# Side-chain chemistry at a minibinder interface

The target was UPF0102 protein SAMN04488698_101250 from Halobacteroidaceae.

Target sequence: MLNKQELGKYGEEIATKYLKENSYQIVQRNYRCRFGEIDIIAYKDNYLIFVEVKTKQNDKFGSPQAEVNLRKQKKLQQLARYYISQNQDQNIDFRFDVIGIMYRGVEDYKLSHLENAFLV

Starting binder: MELEEEDLEEFRAAKDELRKQLEAVSGKEVEFYVVPKDEVPKKSRQILRKDKPTLVIVIDDPEKDIRDLIEMFEFNLEIVRELRERRRQ

Here is the predicted structure of the unmutated complex.
């Protein structure tokens, strides 16, 4: 049984491994700025991908309460624009992805990758 | 672990509802992929469509684990519903 902090760390590690296996380059993890934070920034095929990782540990799926923060979505959009402006790369496309992980153990988890979850 | 008619109906309902919600958000045709966990590196995809929502579900044995598929669709449905609430503003 993992506490919330440990669960988040394992979920992020699983997501990172998955992204690498799918030929994503990990640019940065746990990026923070005044607009908020993002779990993973990755790069693939001329796309800069801002990834949020959602990890749950349960044998029953059904609680909707803590999945997505609506205020955080607007902050993520500001964060992405800020990150890109600081790098001055105006030709790069970007998108937002969500990786969901249902954790049941080290080798017993289910993963989903929702590509392009925030159409901007 | 035999497929029951009720499980198949629940699976179809969850998939159809998720498709409906994703297409409502995007206005685009949505793609779904189910990939066995041990095949992930071999099935890496290029990013060919810049604006098309795509859901990839990675699971050990999709044909034996239909309850896990239903749970993953329901998990993603909750994620997408929260995204749609933001669009109301």
């Amino acid at each position: 049984m993992l506490n919330k902090q440990e669960l988040g760390k394992y979920g992020e590690e699983i997501a990172t491994k998955y992204l690498k296996e799918n030929s994503y380059q990990i640019v940065q993890r746990n990026y923070r700025c005044r607009f908020g934070e993002i779990d993973i920034i990755a790069y693939k095929d001329n796309y800069l991908i801002f990834v949020e990782v959602k990890t749950k540990q349960n044998d029953k799926f059904g609680s909707p309460q803590a999945e997505v923060n609506l205020r955080k979505q607007k902050k993520l959009q500001q964060l992405a624009r800020y990150y890109i402006s600081q790098n001055q790369d105006q030709n790069i496309d970007f998108r937002f992805d969500v990786i969901g992980i249902m954790y049941r153990g080290v080798e017993d988890y289910k993963l989903s990758h929702l590509e392009n979850a925030f159409l901007v | 672990m035999e497929l029951e008619e009720e499980d198949l109906e629940e699976f179809r309902a969850a998939k159809d509802e998720l498709r409906k919600q994703l297409e409502a958000v995007s206005g685009k045709e949505v793609e779904f992929y189910v990939v066995p966990k041990d095949e992930v590196p071999k099935k890496s995809r290029q990013i060919l469509r810049k604006d098309k929502p795509t859901l990839v579900i990675v699971i050990d044995d999709p044909e034996k684990d239909i309850r896990d598929l239903i749970e993953m669709f329901e998990f993603n449905l909750e994620i997408v519903r929260e995204l749609r609430e933001r669009r109301r503003q």

Nothing was measured: every structure and outcome here came from computational prediction.

## Helix 3 and the binder's loops

The first variant carried M72Q/R86S in helix 3 of the binder. M72 had packed against target M102, K110, L111 and S112, and R86 against target N69 and L70. The variant was expected to bind less tightly than the starting design, which remained the template. Q72 kept K110 and hydrogen-bonded to the L111 backbone, while S86 only grazed the target. Lost packing at either position could explain the result.

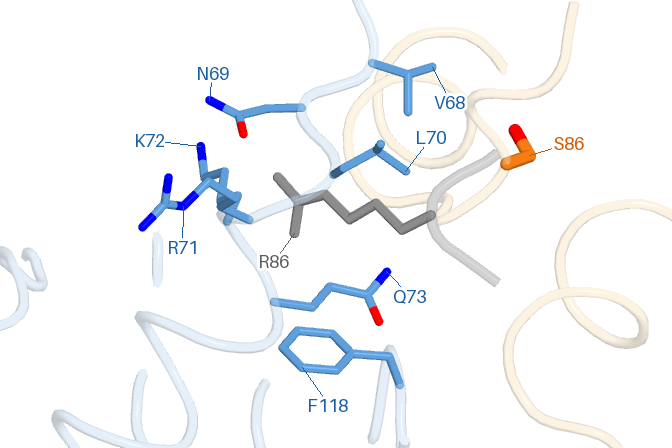
R86S near target N69 and L70, with the old side chain gray, the new one orange and target residues blue. The close-ups each come from a single predicted structure, whose polar contacts are dashed; only those that persist from model to model count as bonds in the text.

F75D replaced a helix 3 ring that lay against target K54, K56, F61, G100, I101 and M102. In the prediction it seemed to help binding, and it entered the template. D75 kept F61 and formed a salt bridge with K56. Pairing with a lysine may have compensated for the lost ring, although new contacts also appeared at binder S44 and L48.

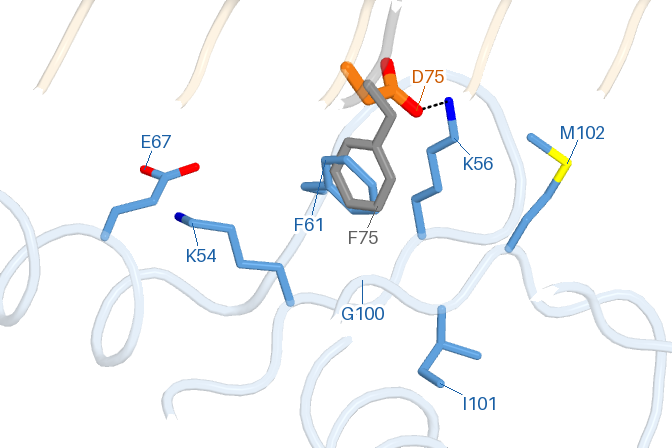
F75D beside target K54, K56, F61 and M102.

M72R changed the methionine resting on target K110, L111 and S112. With arginine there, predicted affinity fell sharply. No reliable complex emerged; a positive charge beside K110 was a plausible cause.

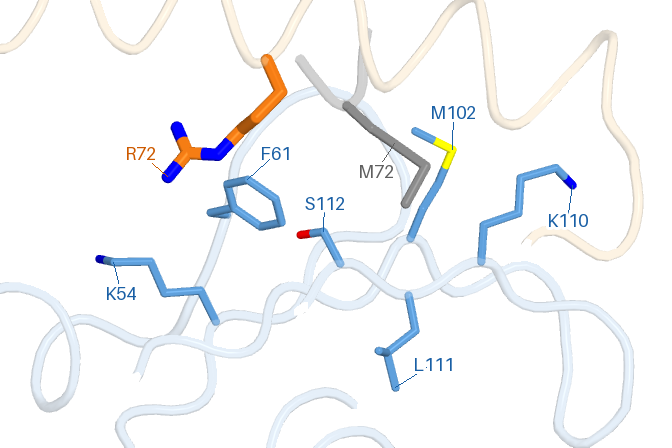
M72R overlaid on the template's pose, near target M102, K110 and L111.

K28L/R49A/D65P/R87P altered three loop positions and helix 3. K28 had no stable contact, the R49 backbone hydrogen-bonded to target R95, and D65 and R87 touched target K110 and V120, respectively. This sequence was modelled as binding far more loosely. Its placement was uncertain. Proline lacks the amide hydrogen a helix uses, but no single substitution could be blamed.

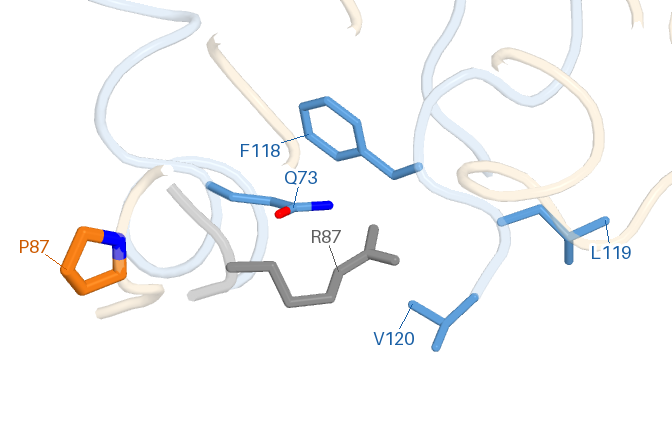
R87P overlaid on the template's pose, near target F118, L119 and V120.

## The strand pairing and the helix beside it

T54R/L83I combined changes in strand 2 and helix 3. T54 had paired backbones with target E115 and packed against it, while L83 lay on target A117 and F118. Predicted affinity went up, and both substitutions were carried forward. R54 added a salt bridge with E115, and I83 kept the leucine's partners. The charge pair was an attractive explanation, though this variant did not separate the two changes.

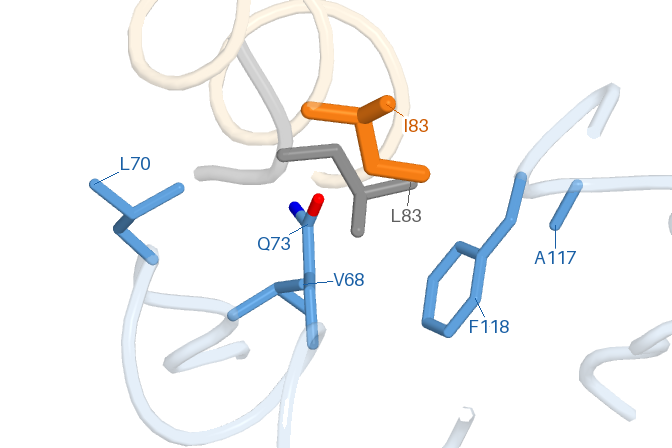
L83I beside target A117 and F118.

D75F restored the ring in place of the aspartate paired with target K56. The computed verdict was reduced binding, so D75 stayed. F75 packed on target K54, K56, G100, I101 and M102, but salt bridges from binder positions 75 and 65 disappeared. Others formed at binder E71 and E78, so the contacts gave no simple explanation.

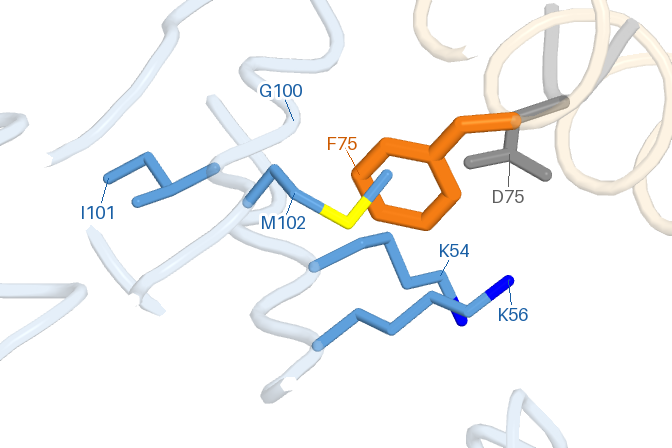
D75F among target K54, K56, G100, I101 and M102.

E82P replaced a helix 3 glutamate that only brushed target A66 and V68. The variant was expected to bind much less tightly than the template. It could not be positioned reliably. With so little contact to lose, disruption of the helix by proline was the likelier cause.

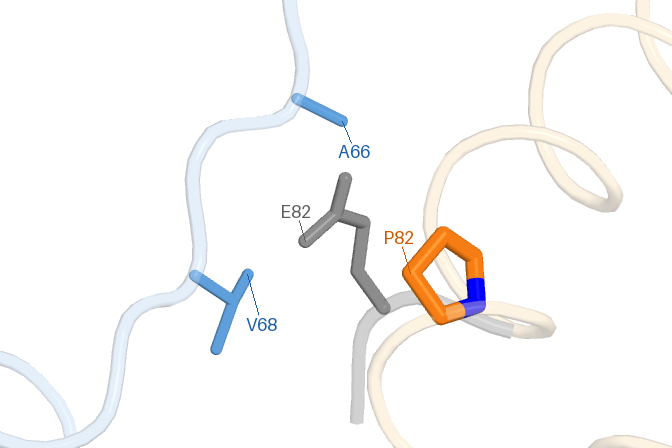
E82P overlaid on the template's pose, near target A66 and V68.

F32V/N76M/R86A/R87L involved strand 1 and helix 3. F32 had no lasting contact, N76 hydrogen-bonded to target S112, R86 touched target L70, and R87 packed on target L119 and bonded to its backbone. The set seemed to hurt predicted binding. V32 stayed off the target, while M76 packed on S112 and L114, A86 on Q73 and L87 on F118. Nonpolar contact may have been poor compensation for the hydrogen bonds.

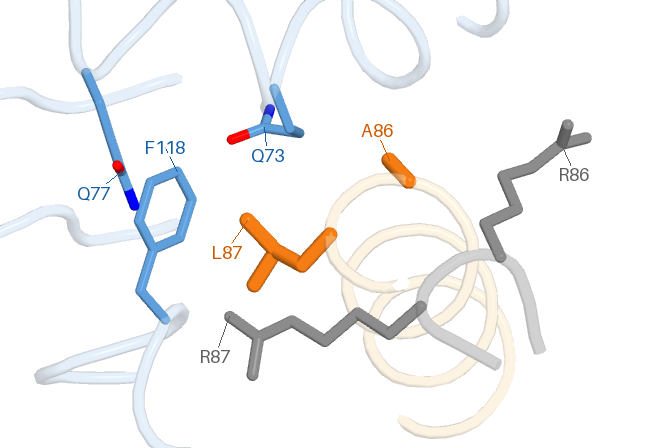
R86A/R87L near target Q73 and F118, with the old binder overlaid on the new pose.

S26L/E71N changed a helix 1 serine that grazed target L119 and a helix 3 glutamate that lay on target M102 and K56, salt-bridging the latter. With both in place, modelled affinity dropped steeply. L26 made only glancing contacts, and N71 made no stable ones. Losing the charge pair may have contributed, as may the bulkier leucine.

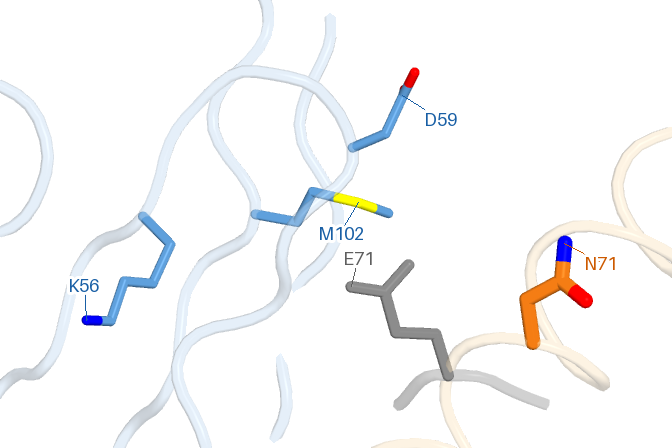
E71N near target K56, D59 and M102.

## Strand 2 and its approaches

L55I/V56Y altered neighbors in strand 2, where L55 packed on target L114 and V56 paired backbones with target H113. This sequence was predicted to bind far more loosely. No dependable complex was obtained, so contacts could not show which change mattered.

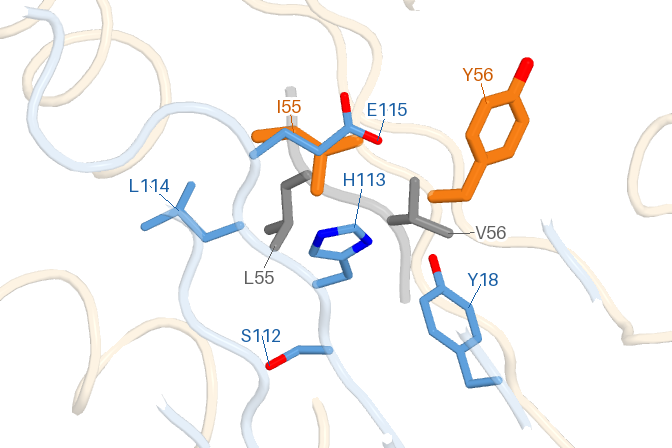
L55I/V56Y overlaid on the template's pose, near target H113, L114 and E115.

L48A shortened a loop residue that touched target Y24, K44, D45, Y47 and R95. Predicted affinity stayed about the same, and the template kept its leucine. A48 merely brushed D45, suggesting that this extensive packing had contributed little.

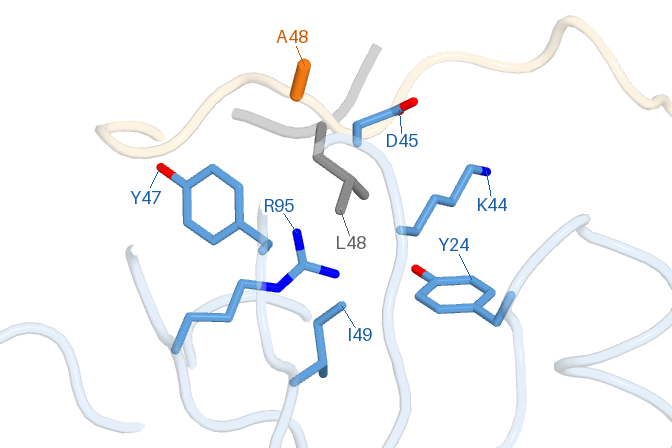
L48A near target Y24, K44, D45, Y47 and R95.

S44M/K52V/P53A/D75F spanned helix 2, strand 2 and helix 3. S44 had touched target N22 and hydrogen-bonded through its backbone to target K44. K52 grazed target N116 and L119, P53 lay on L119, and D75 paired with target K56. The computed verdict was improved binding, and all four entered the template.

The binder shifted on the target. M44 and A53 made only light contact, the V52 backbone bonded to N116, and F75 packed on target K54, K56 and G100 through M102. Binder K28 also gained a hydrogen bond to the target F118 backbone. Since D75F alone had been unfavorable, the gain probably depended on the accompanying substitutions and the new pose.

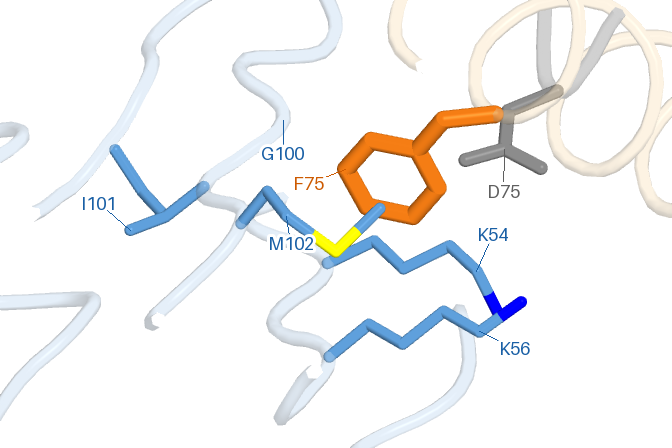
D75F beside target K54, K56, G100, I101 and M102.

V56Y was then made alone, at the valine paired with the backbone of target H113. The variant was expected to bind about as well as the template, and was not retained. Y56 preserved the pairing and added packing on target E115, consistent with a position that worked mainly through its backbone. This cast suspicion on L55I in the earlier pair, although the template had since changed.

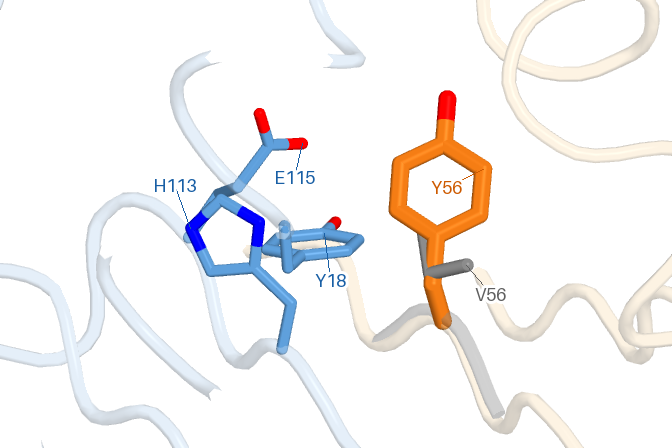
V56Y near target Y18, H113 and E115.

## Polar contacts along helix 3 and strand 2

N76M, on its own, removed the asparagine hydrogen-bonded to target S112. It seemed to weaken binding in the prediction. M76 packed on S112 and L114, as it had in the earlier combination. The serine hydroxyl apparently favored a hydrogen-bonding partner over a nonpolar one.

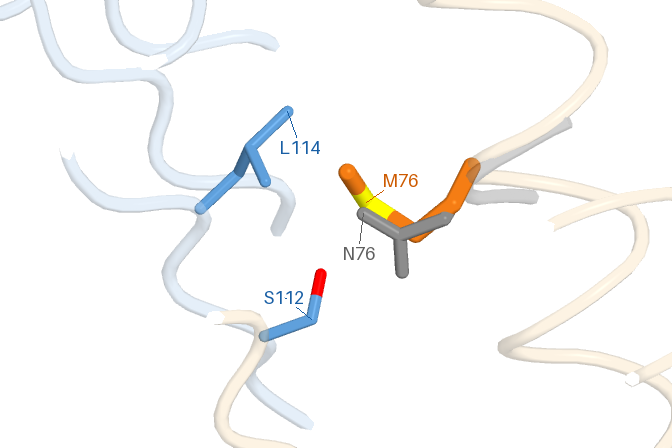
N76M beside target S112 and L114.

K28M/K37R/R54T/E71L changed four polar residues. K28 had bonded to the backbones of target N116 and F118, K37 grazed target Y109, R54 paired with target E115 by backbone and charge, and E71 hydrogen-bonded to target N58. With these substitutions, predicted affinity fell heavily. The binder moved, and none of the new residues held a stable contact. Removing several polar anchors together probably undermined the pose.

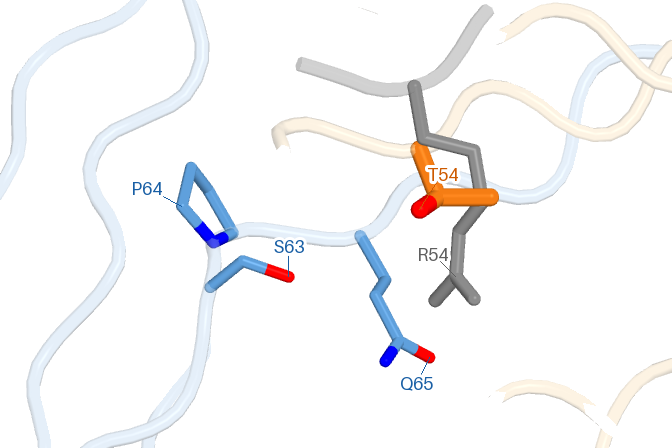
R54T near target S63, P64 and Q65, with the old binder overlaid on the new pose.

K28I/I57N/M72I/E82H again replaced the lysine bonded to target N116 and F118. I57 had brushed target L111 and S112, and M72 packed on those and K110. E82 now salt-bridged target K54 and bonded to the target L70 backbone. The sequence was modelled as binding much more loosely. I28 and N57 made only faint contact, I72 touched target M102 and K110, and H82 lay on target V68. The missing polar bonds at 28 and 82 were plausible causes, though neither was isolated.

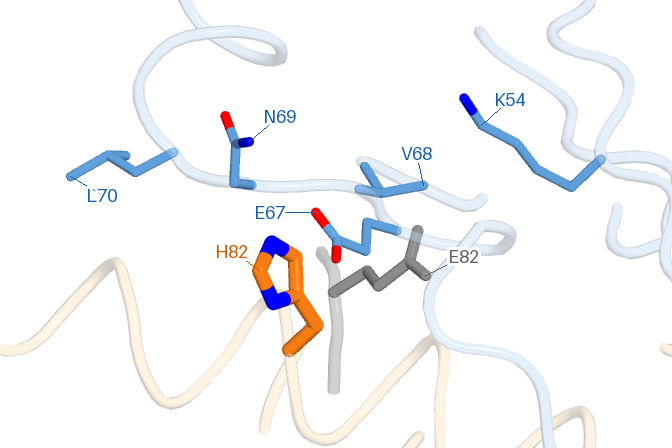
E82H near target K54, V68, N69 and L70.

R54K exchanged one positive side chain for another at the strand 2 residue paired with target E115. Predicted affinity went down. The lysine kept the backbone bond, packing and salt bridge, so local contacts did not explain the decline. Binder E71, E82 and R86 lost hydrogen bonds, hinting that arginine supported a better overall fit.

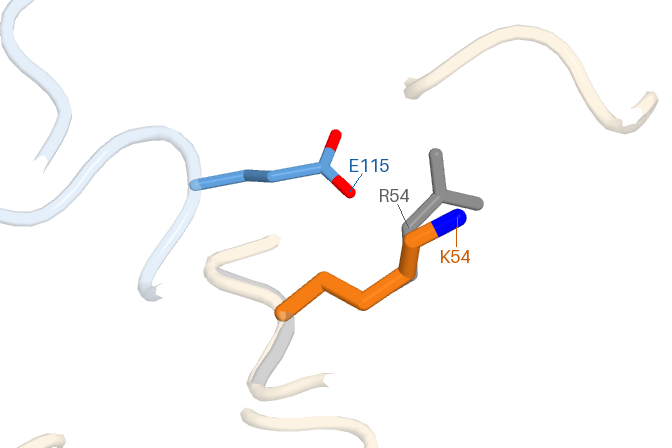
R54K beside target E115.

A53I/E71Y/I83G/R86L changed strand 2 and helix 3. A53 had grazed target E115 and N116, E71 bonded to target N58, and I83 and R86 both packed on target F118. R86 also salt-bridged target E52 and bonded to the target R71 backbone. The computed verdict was greatly reduced binding. I53 reached target L114, Y71 reached D59, F61 and M102, and L86 reached L70, while G83 had no stable partner. Lost polar bonds, lost F118 packing and a helix-weakening glycine could all have contributed.

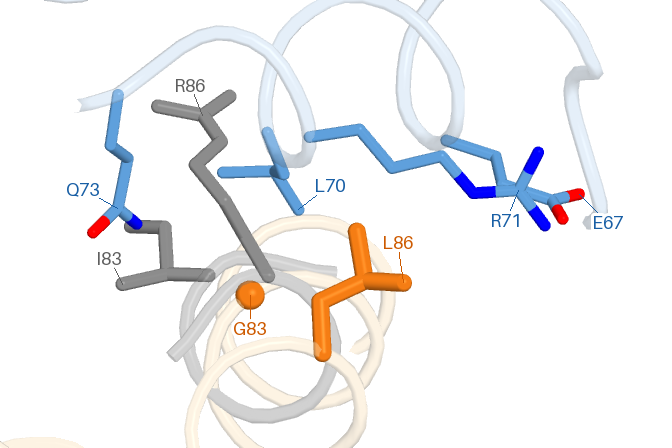
I83G/R86L near target L70, R71 and Q73, with the old binder overlaid on the new pose.

## What the target favored

The best design was the template produced by S44M/K52V/P53A/D75F. It differed from the start by S44M/K52V/P53A/T54R/L83I, position 75 having returned to phenylalanine. Its interface was modelled with confidence, and its predicted binding was far better than the starting design's.

Final binder: MELEEEDLEEFRAAKDELRKQLEAVSGKEVEFYVVPKDEVPKKMRQILRKDVARLVIVIDDPEKDIRDLIEMFEFNLEIVREIRERRRQ

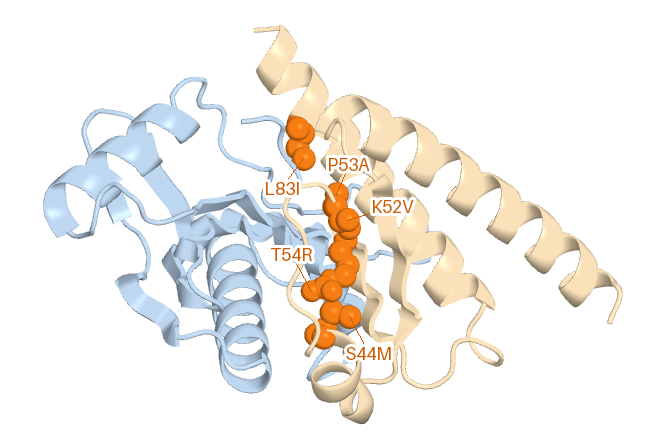
The final complex, with the target pale blue, the binder pale orange and side chains that differ from the start as orange spheres.

The predictions favored a binder strand pairing through positions 54, 56 and 58 with target E115, H113 and L111. Arginine suited position 54 better than lysine. Binder L55 covered target L114, and K28 bonded to the nearby backbone of N116 and F118.

Along helix 3, the favored design placed methionine at 72 against target K110 through S112, a hydrogen-bonding asparagine at 76 against S112, and nonpolar isoleucine at 83 against F118. Binder D68, E78 and E82 met target lysines, E71 bonded to target N58, and R86 paired with target E52, though these contacts were not tested singly. Position 75 depended on context: aspartate was preferred in the earlier templates, while phenylalanine belonged to the best combination.

Alanine at 48 and tyrosine at 56 were each tolerated where tested alone. The predictions argued against proline in helix 3, arginine at 72, methionine at 76, and combinations that removed several polar anchors at once.